Biochemist: The target is the cytotoxic translational repressor of a toxin-antitoxin stability system from Fretibacterium, or possibly one domain of it: MMWTVTVMPTAEKQLARIPNPDKGRILAAIVALEDGIEGRDVRPLAGGRDYRLRVGKWRVLMDVDDENLAIYINRVGPRGDVYK

The starting nanobody, numbered sequentially, is: QVQLQESGGGLVQPGGSLRLSCAASGRTASLQYMGWFRQAPGKGREFVASIKWSDGSTDYTDSVKGRFTISRDNAKNTMYLQMNNLKPEDTATYYCARSLVRLADLGGDDIIHWGQGTQVTVSS

Computed backbone of the complex, before any changes:
């Protein structure tokens, strides 16, 4: 399955503030979602289409639209802060 | 996967011009951001210019503003770099790059998708 992955403006700004090497690791994990979420460190959040991807100590919140094969990256942050 | 292929490099005298092309193939439905990095001998890859595929907005590093122009042809999945008033300091291998986020905010280590590179040499 081939998925369209879009990094939304808030997540893009959050990523820009993350120092390397963590920024590179997160970006690589997000790019890999173009192949889908199966077998990745992804967990559904309560109800609906919301998921989180774990990359080390970082969390990536995303909306997964199975009908359109689209993933929207909404927030990126450390575990304690990303769910606000 | 997206594949990127550069062309158009060459040898040119100072003050001359070249036009680079980067053709994208494979996964091209959502390119997001595409752009150019360059690498001089003994140095890391540095950002040159980028274009947002959806709206054509551009970013340039300061040393090329007014001399280089990035553009794209959506139908051909191809971007171009028109390089005018070339200087010896522009001598480098030029690499096409693709990212899901703004390339101007990234270093070379943040890029997953690269072309093979094309050589630009500016010499008397």
């Amino acid at each position: 399955m081939m998925w369209t992955v879009t990094v939304m403006p808030t997540a893009e700004k959050q990523l820009a503030r993350i120092p390397n090497p963590d920024k590179g690791r997160i970006l690589a994990a997000i790019v890999a979602l173009e192949d889908g979420i199966e077998g990745r460190d992804v967990r559904p959040l309560a109800g609906g289409r919301d998921y989180r991807l774990r990359v080390g100590k970082w969390r990536v919140l995303m909306d997964v639209d199975d009908e359109n094969l689209a993933i929207y990256i909404n927030r990126v942050g450390p575990r304690g802060d990303v769910y606000k | 996967q997206v594949q990127l292929q550069e062309s158009g490099g060459g040898l040119v005298q100072p003050g001359g011009s070249l036009r680079l092309s980067c053709a994208a193939s494979g996964r091209t439905a959502s390119l997001q951001y595409m752009g150019w990095f360059r690498q001089a001998p003994g140095k890391g890859r540095e950002f040159v210019a980028s274009i947002k595929w959806s709206d054509g907005s551009t970013d340039y590093t300061d040393s090329v503003k007014g001399r280089f122009t990035i553009s794209r042809d959506n139908a051909k999945n191809t971007m171009y770099l028109q390089m005018n008033n070339l200087k010896p300091e522009d001598t480098a291998t030029y690499y096409c790059a693709r990212s899901l986020v703004r390339l101007a905010d990234l270093g070379g280590d943040d890029i997953i998708h690269w072309g093979q590179g094309t050589q630009v040499t500016v010499s008397s």

Structural biologist: Every structure and binding outcome here is computed, and none has been measured.

Biochemist: The first step puts glutamate in place of the binder's Asp110, a CDR3 residue that hydrogen-bonds to the target's Asn20 and forms a salt bridge with its Lys23. Does that compromise predicted binding?

Structural biologist: No, it roughly matches the starting design, which remains the parent, the best design so far. Glutamate keeps both interactions and rests against both partners, so the preserved charge probably explains the tie.

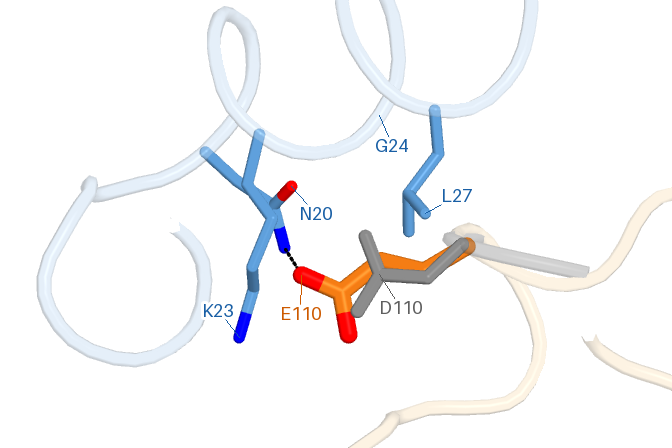
Glutamate in place of Asp110 near the target's Asn20 and Lys23, with the old side chain gray, the new one orange and target residues blue. Here and below, any dashes link polar atoms that lie close in one sampled model; only those that persist from model to model count as bonds in the text.

Biochemist: In CDR3, Arg98 forms a salt bridge with the target's Glu34. Does tyrosine in its place push predicted affinity up or down?

Structural biologist: Down, so arginine stays. Tyrosine finds no lasting contact with the target. The binder's Tyr33 gains a hydrogen bond to the target's Glu12, but that apparently cannot make up for the lost charge pair.

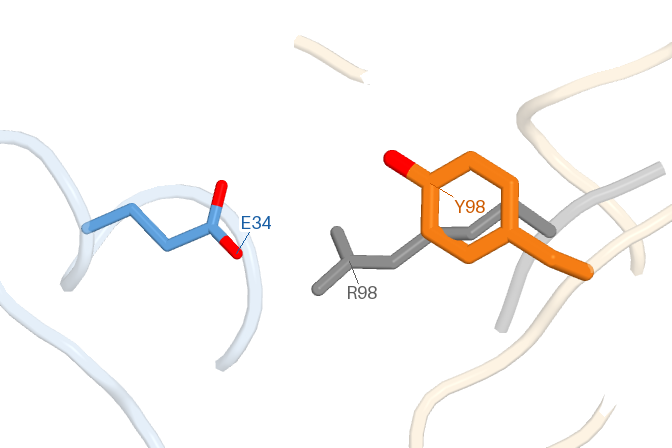
Tyrosine in place of Arg98, with the target's Glu34.

Biochemist: Now histidine in place of that same Arg98, plus phenylalanine in place of CDR3's Leu106, which only grazes the target's Lys23 and Leu27. Good or bad for modelled binding?

Structural biologist: Very bad, and neither edit is kept. Phenylalanine lies against the target's Glu12, Leu15, Ala16 and Lys23, while histidine makes no stable contact. Losing the salt bridge again is a plausible cause, though the bulky ring may contribute.

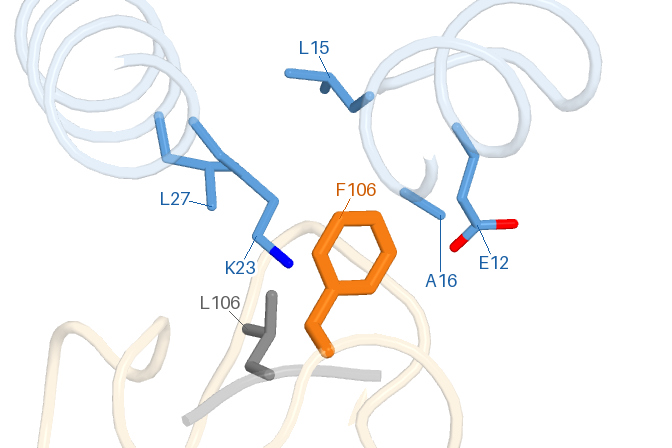
Phenylalanine in place of Leu106, with the target's Glu12, Leu15, Ala16, Lys23 and Leu27.

Biochemist: His113, late in CDR3, hardly reaches the target's Val31 and Glu34. If tryptophan in its place were the only difference from the parent, would predicted binding remain the same?

Structural biologist: No, it would fall sharply, so histidine stays. Tryptophan does settle against the target's Val31, and the contacts leave the loss unexplained. Perhaps such a large ring disturbs the base of the loop.

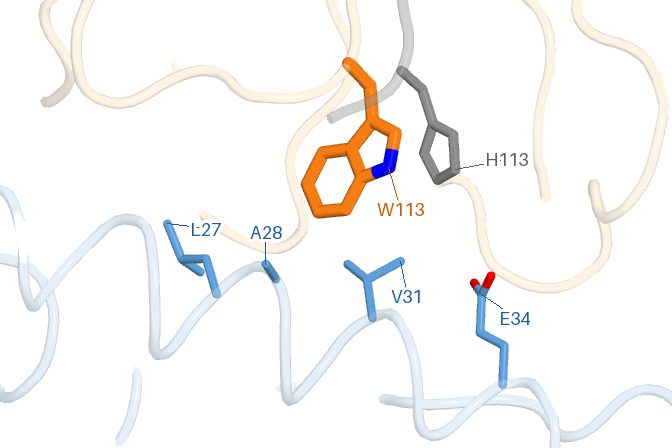
Tryptophan in place of His113, with the target's Leu27, Ala28, Val31 and Glu34.

Biochemist: Next door, Ile112 rests on Ala28 in a target helix. Would you expect valine in its place to help the binder engage?

Structural biologist: Yes, it is predicted to help, and this becomes the parent. Valine touches both Ala28 and Val31, a turn apart on that helix. It is still branched and hydrophobic but one carbon smaller, which may let it sit more snugly.

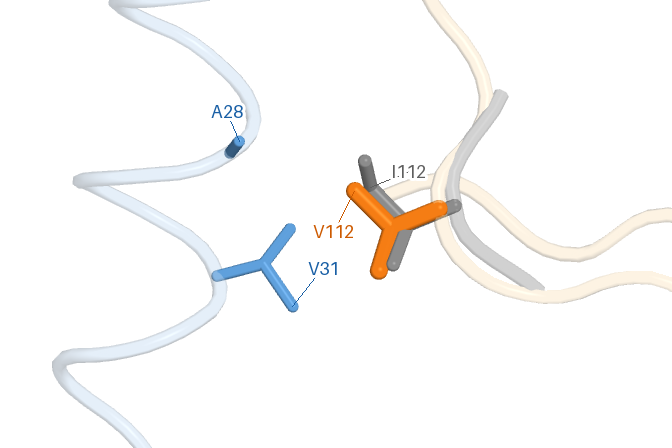
Valine in place of Ile112, with the target's Ala28 and Val31.

Biochemist: CDR3's Val101 sits among the target's Val7, Glu12 and Leu27. Does histidine in its place compromise computed binding relative to the new parent?

Structural biologist: Yes, it does, so valine stays. Histidine reaches the target's Leu15 and Ala16 but leaves Val7, and the binder's Asp110 loses its salt bridge to the target's Lys23. A larger, polar ring seems to fit this mostly hydrophobic spot poorly.

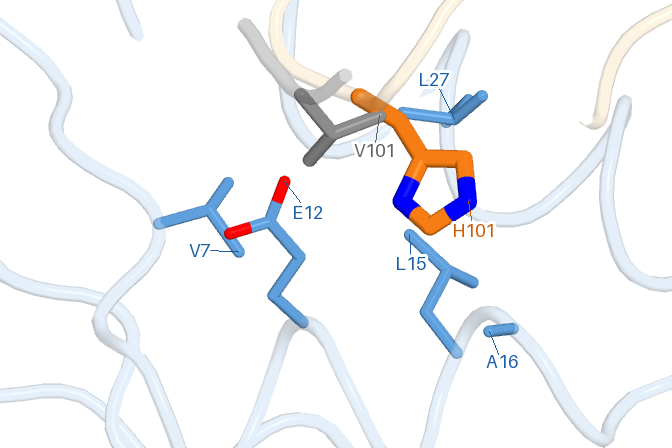
Histidine in place of Val101, with the target's Val7, Glu12, Leu15, Ala16 and Leu27.

Biochemist: The next step pairs serine in place of Asp55, a CDR2 residue with no regular target contact, with glutamate in place of Asp110, which now touches the target's Leu27 as well as Asn20 and Lys23. Does predicted affinity go up or down?

Structural biologist: Down, and both edits are dropped. Serine makes no lasting contact either, while glutamate holds the target's Asn20 and Lys23 but gives up Leu27. Glutamate alone was neutral on the earlier parent, so serine or the changed background could be responsible.

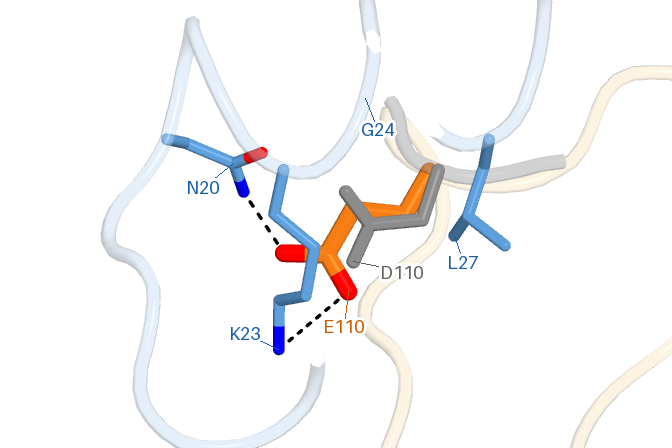
Glutamate in place of Asp110, with the target's Asn20, Lys23, Gly24 and Leu27.

Biochemist: Good or bad for predicted binding: proline in place of Val112, which lies against the target's Ala28 and Val31?

Structural biologist: Very bad, so valine remains. Proline keeps only Val31. Over in CDR1, Arg27 loses its salt bridge to the target's Glu34 and its hydrogen bond to the backbone of Trp3. Proline restricts the backbone and lacks an amide hydrogen, so it may distort CDR3.

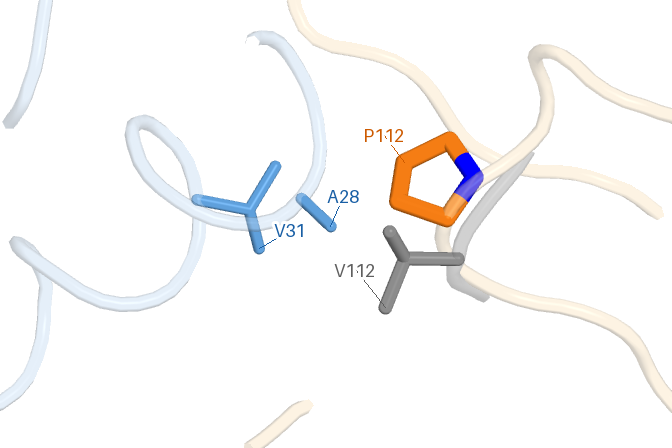
Proline in place of Val112, with the target's Ala28 and Val31.

Biochemist: Take tyrosine in place of Val101 and tryptophan in place of Asp110. Valine touches the target's Val7, Glu12 and Leu27, and aspartate holds its Asn20 and Lys23. With only those differences, would modelled binding remain the same?

Structural biologist: No, it would decrease, and the parent stands. Tyrosine hydrogen-bonds to the backbone of the target's Ala16 but leaves Val7. Tryptophan lies on the target's Asn20, Pro21 and Gly24, with no charge to offer Lys23. Either loss could outweigh the new contacts.

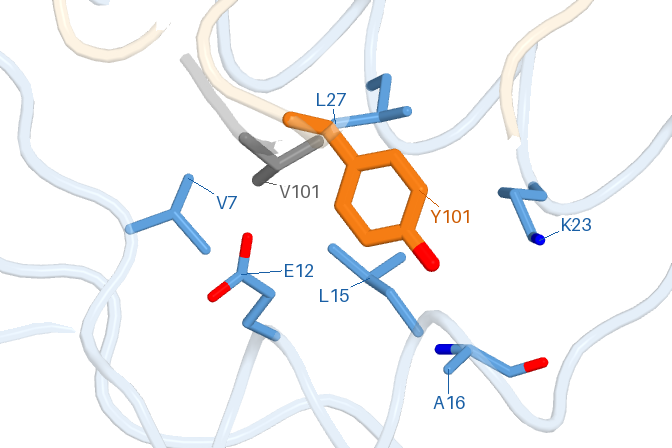
Tyrosine in place of Val101, with the target's Val7, Glu12, Leu15, Ala16, Lys23 and Leu27.

Biochemist: Beside Val101, Leu100 covers the target's Val5, Val7, Ile30 and Val31. Would you expect serine in place of Leu100, with arginine in place of Val101, to help engagement?

Structural biologist: No, it is predicted to hinder it severely, and both are discarded. The variant has no reliable docked position, so I cannot describe new contacts. Putting polar and charged groups here probably removes the hydrophobic core of the interface, though the two effects cannot be separated.

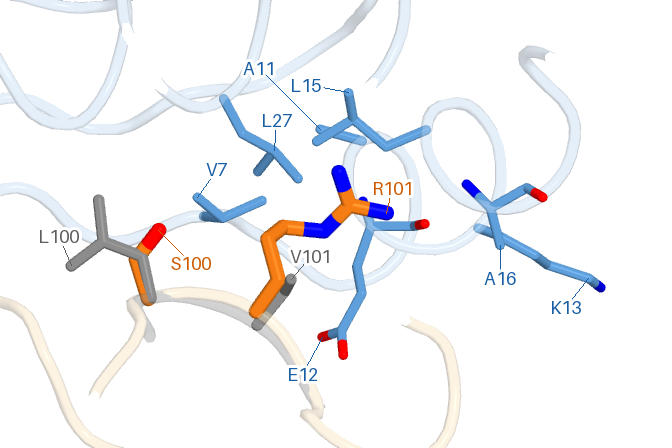
Serine in place of Leu100 and arginine in place of Val101, laid onto the parent's pose near the target's Val7, Glu12 and Leu27.

Biochemist: CDR3's Asp105 sits near the like-charged Glu12 of the target, and its backbone hydrogen-bonds to Lys23. Does glutamate in its place, with phenylalanine in place of Asp110, the salt-bridge partner of that lysine, compromise predicted binding?

Structural biologist: Yes, heavily, so neither is kept. The binder shifts, glutamate has no steady partner, and phenylalanine lands on the target's Leu15, Ala16 and Leu27. The binder's Asp109 takes over the target's Lys23, but Arg27 loses its hold on the target's Trp3 and Glu34. Asp110 may help set the pose, though this step doesn't isolate it.

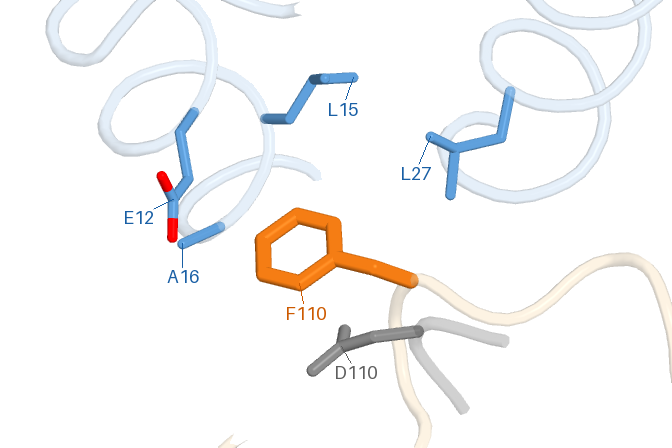
Phenylalanine in place of Asp110, with the parent laid onto the new pose near the target's Glu12, Leu15, Ala16 and Leu27.

Biochemist: Ser30 in CDR1 just brushes Thr4 on a target strand. I'd welcome your view on whether aspartate in its place moves computed affinity up or down.

Structural biologist: Neither direction, it seems, so serine stays. Aspartate leans on the target's Thr4 but gains no salt bridge, and that peripheral contact appears to count for little.

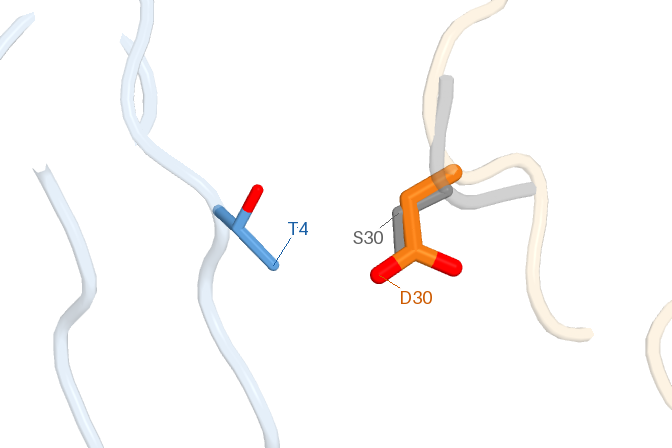
Aspartate in place of Ser30, with the target's Thr4.

Biochemist: Now glycine in place of Ala29, a CDR1 residue with no stable target contact, and leucine in place of Asp105, the acid near the target's Glu12. Good or bad for predicted binding?

Structural biologist: Good, and both edits enter the parent. Leucine nestles against the target's Glu12 and Ala16, and the binder's Arg102 now leans on that glutamate too. Trading charge repulsion for packing is the likely benefit. Glycine still makes no contact, but an effect through loop flexibility cannot be excluded.

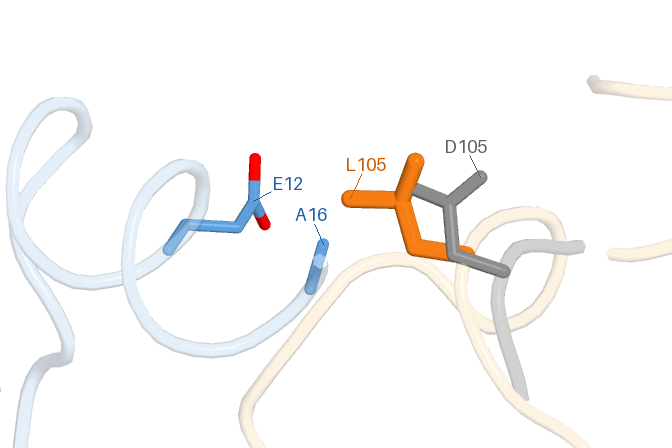
Leucine in place of Asp105, with the target's Glu12 and Ala16.

Biochemist: CDR3's Asp109 only skims the target's Asn20 and Gly24. If isoleucine in its place were the sole difference from this parent, would predicted binding stay the same?

Structural biologist: No, it would decrease, so aspartate remains. Isoleucine rests on the target's Asn20, which doesn't account for the decline. A hydrophobic group may simply be ill suited to this polar edge.

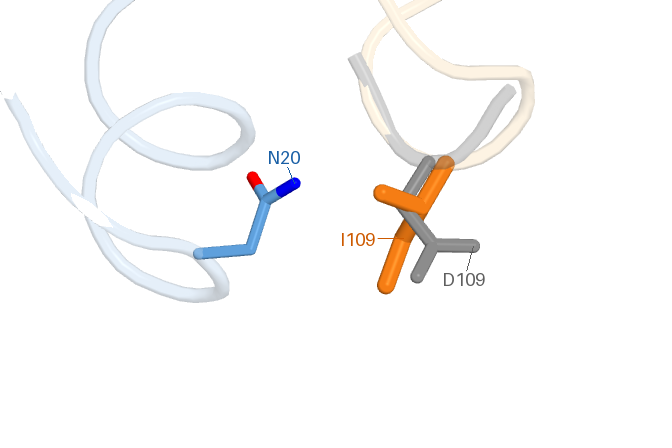
Isoleucine in place of Asp109, with the target's Asn20.

Biochemist: Gln32 in CDR1 hydrogen-bonds to the backbone of the target's Val5. Would you expect lysine in its place to help engagement?

Structural biologist: Yes, the prediction improves, and lysine joins the parent. It hydrogen-bonds to the target's Thr6 instead. Its longer, flexible side chain may reach that strand more comfortably, although swapping one hydrogen bond for another doesn't fully explain the gain.

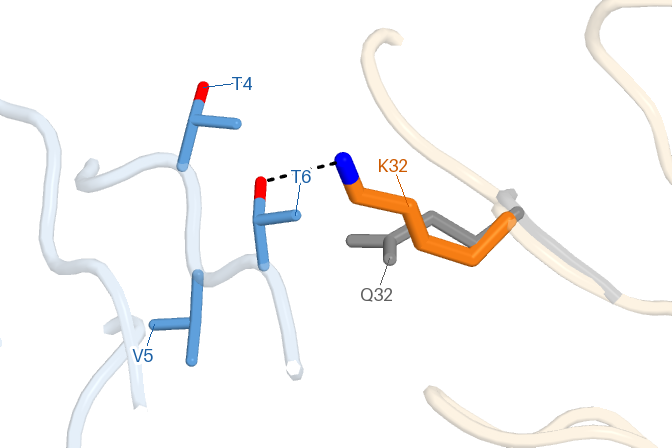
Lysine in place of Gln32, with the target's Thr4, Val5 and Thr6.

Biochemist: The binder's Arg27 lies against the target's Met2, hydrogen-bonds to the backbone of Trp3 and forms a salt bridge with Glu34. Does serine in its place compromise modelled binding?

Structural biologist: No, it about matches the parent, which is retained. Serine keeps only the contact with the target's Met2. Arginine's polar interactions seem dispensable here, perhaps because the binder's Arg98 also pairs with the target's Glu34.

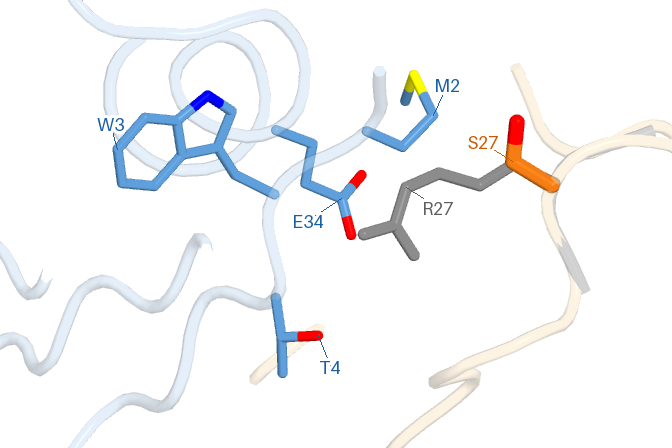
Serine in place of Arg27, with the target's Met2, Trp3, Thr4 and Glu34.

Biochemist: Which design comes out best overall?

Structural biologist: The one with glycine in place of Ala29, lysine in place of Gln32, leucine in place of Asp105 and valine in place of Ile112. It is predicted to bind far better than the start, with a confidently modelled interface: QVQLQESGGGLVQPGGSLRLSCAASGRTGSLKYMGWFRQAPGKGREFVASIKWSDGSTDYTDSVKGRFTISRDNAKNTMYLQMNNLKPEDTATYYCARSLVRLALLGGDDIVHWGQGTQVTVSS

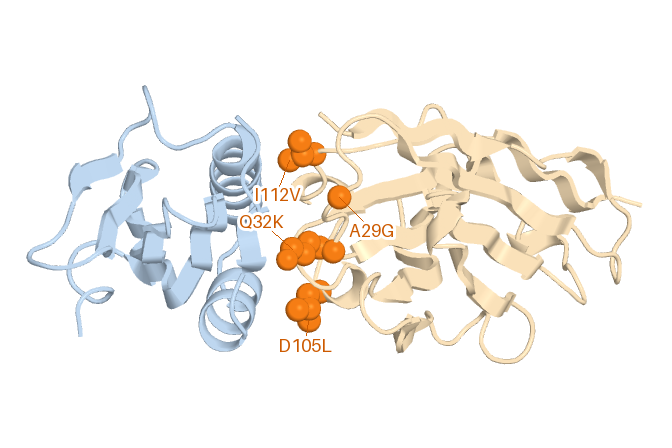
The final complex, with the target pale blue, the binder pale orange and side chains that differ from the start as orange spheres.

Biochemist: So what does this target want from a binder?

Structural biologist: The predictions favor a CDR3 with modest aliphatic side chains at its center. Leu100 covers the target's Val5, Ile30 and Val31, Val101 meets its Val7, Glu12 and Leu27, and Val112 fits against its Ala28 and Val31. Around these, they favor matched charges: Arg98 for the target's Glu34, and an acid at binder position 110 for its Lys23 and Asn20. Near the target's Glu12, the preferred design has leucine at 105 rather than an acid, though that edit came with Gly29. In CDR1, Lys32 is favored against the target's Thr6, while positions 27 and 30 tolerate the edits tried.

The predictions argue against losing Arg98, putting polar residues in the hydrophobic center, or using proline at 112 or isoleucine at 109. Every variant that introduces an aromatic ring into CDR3 is predicted to bind worse, even when it adds contacts, so fit appears to matter more than bulk.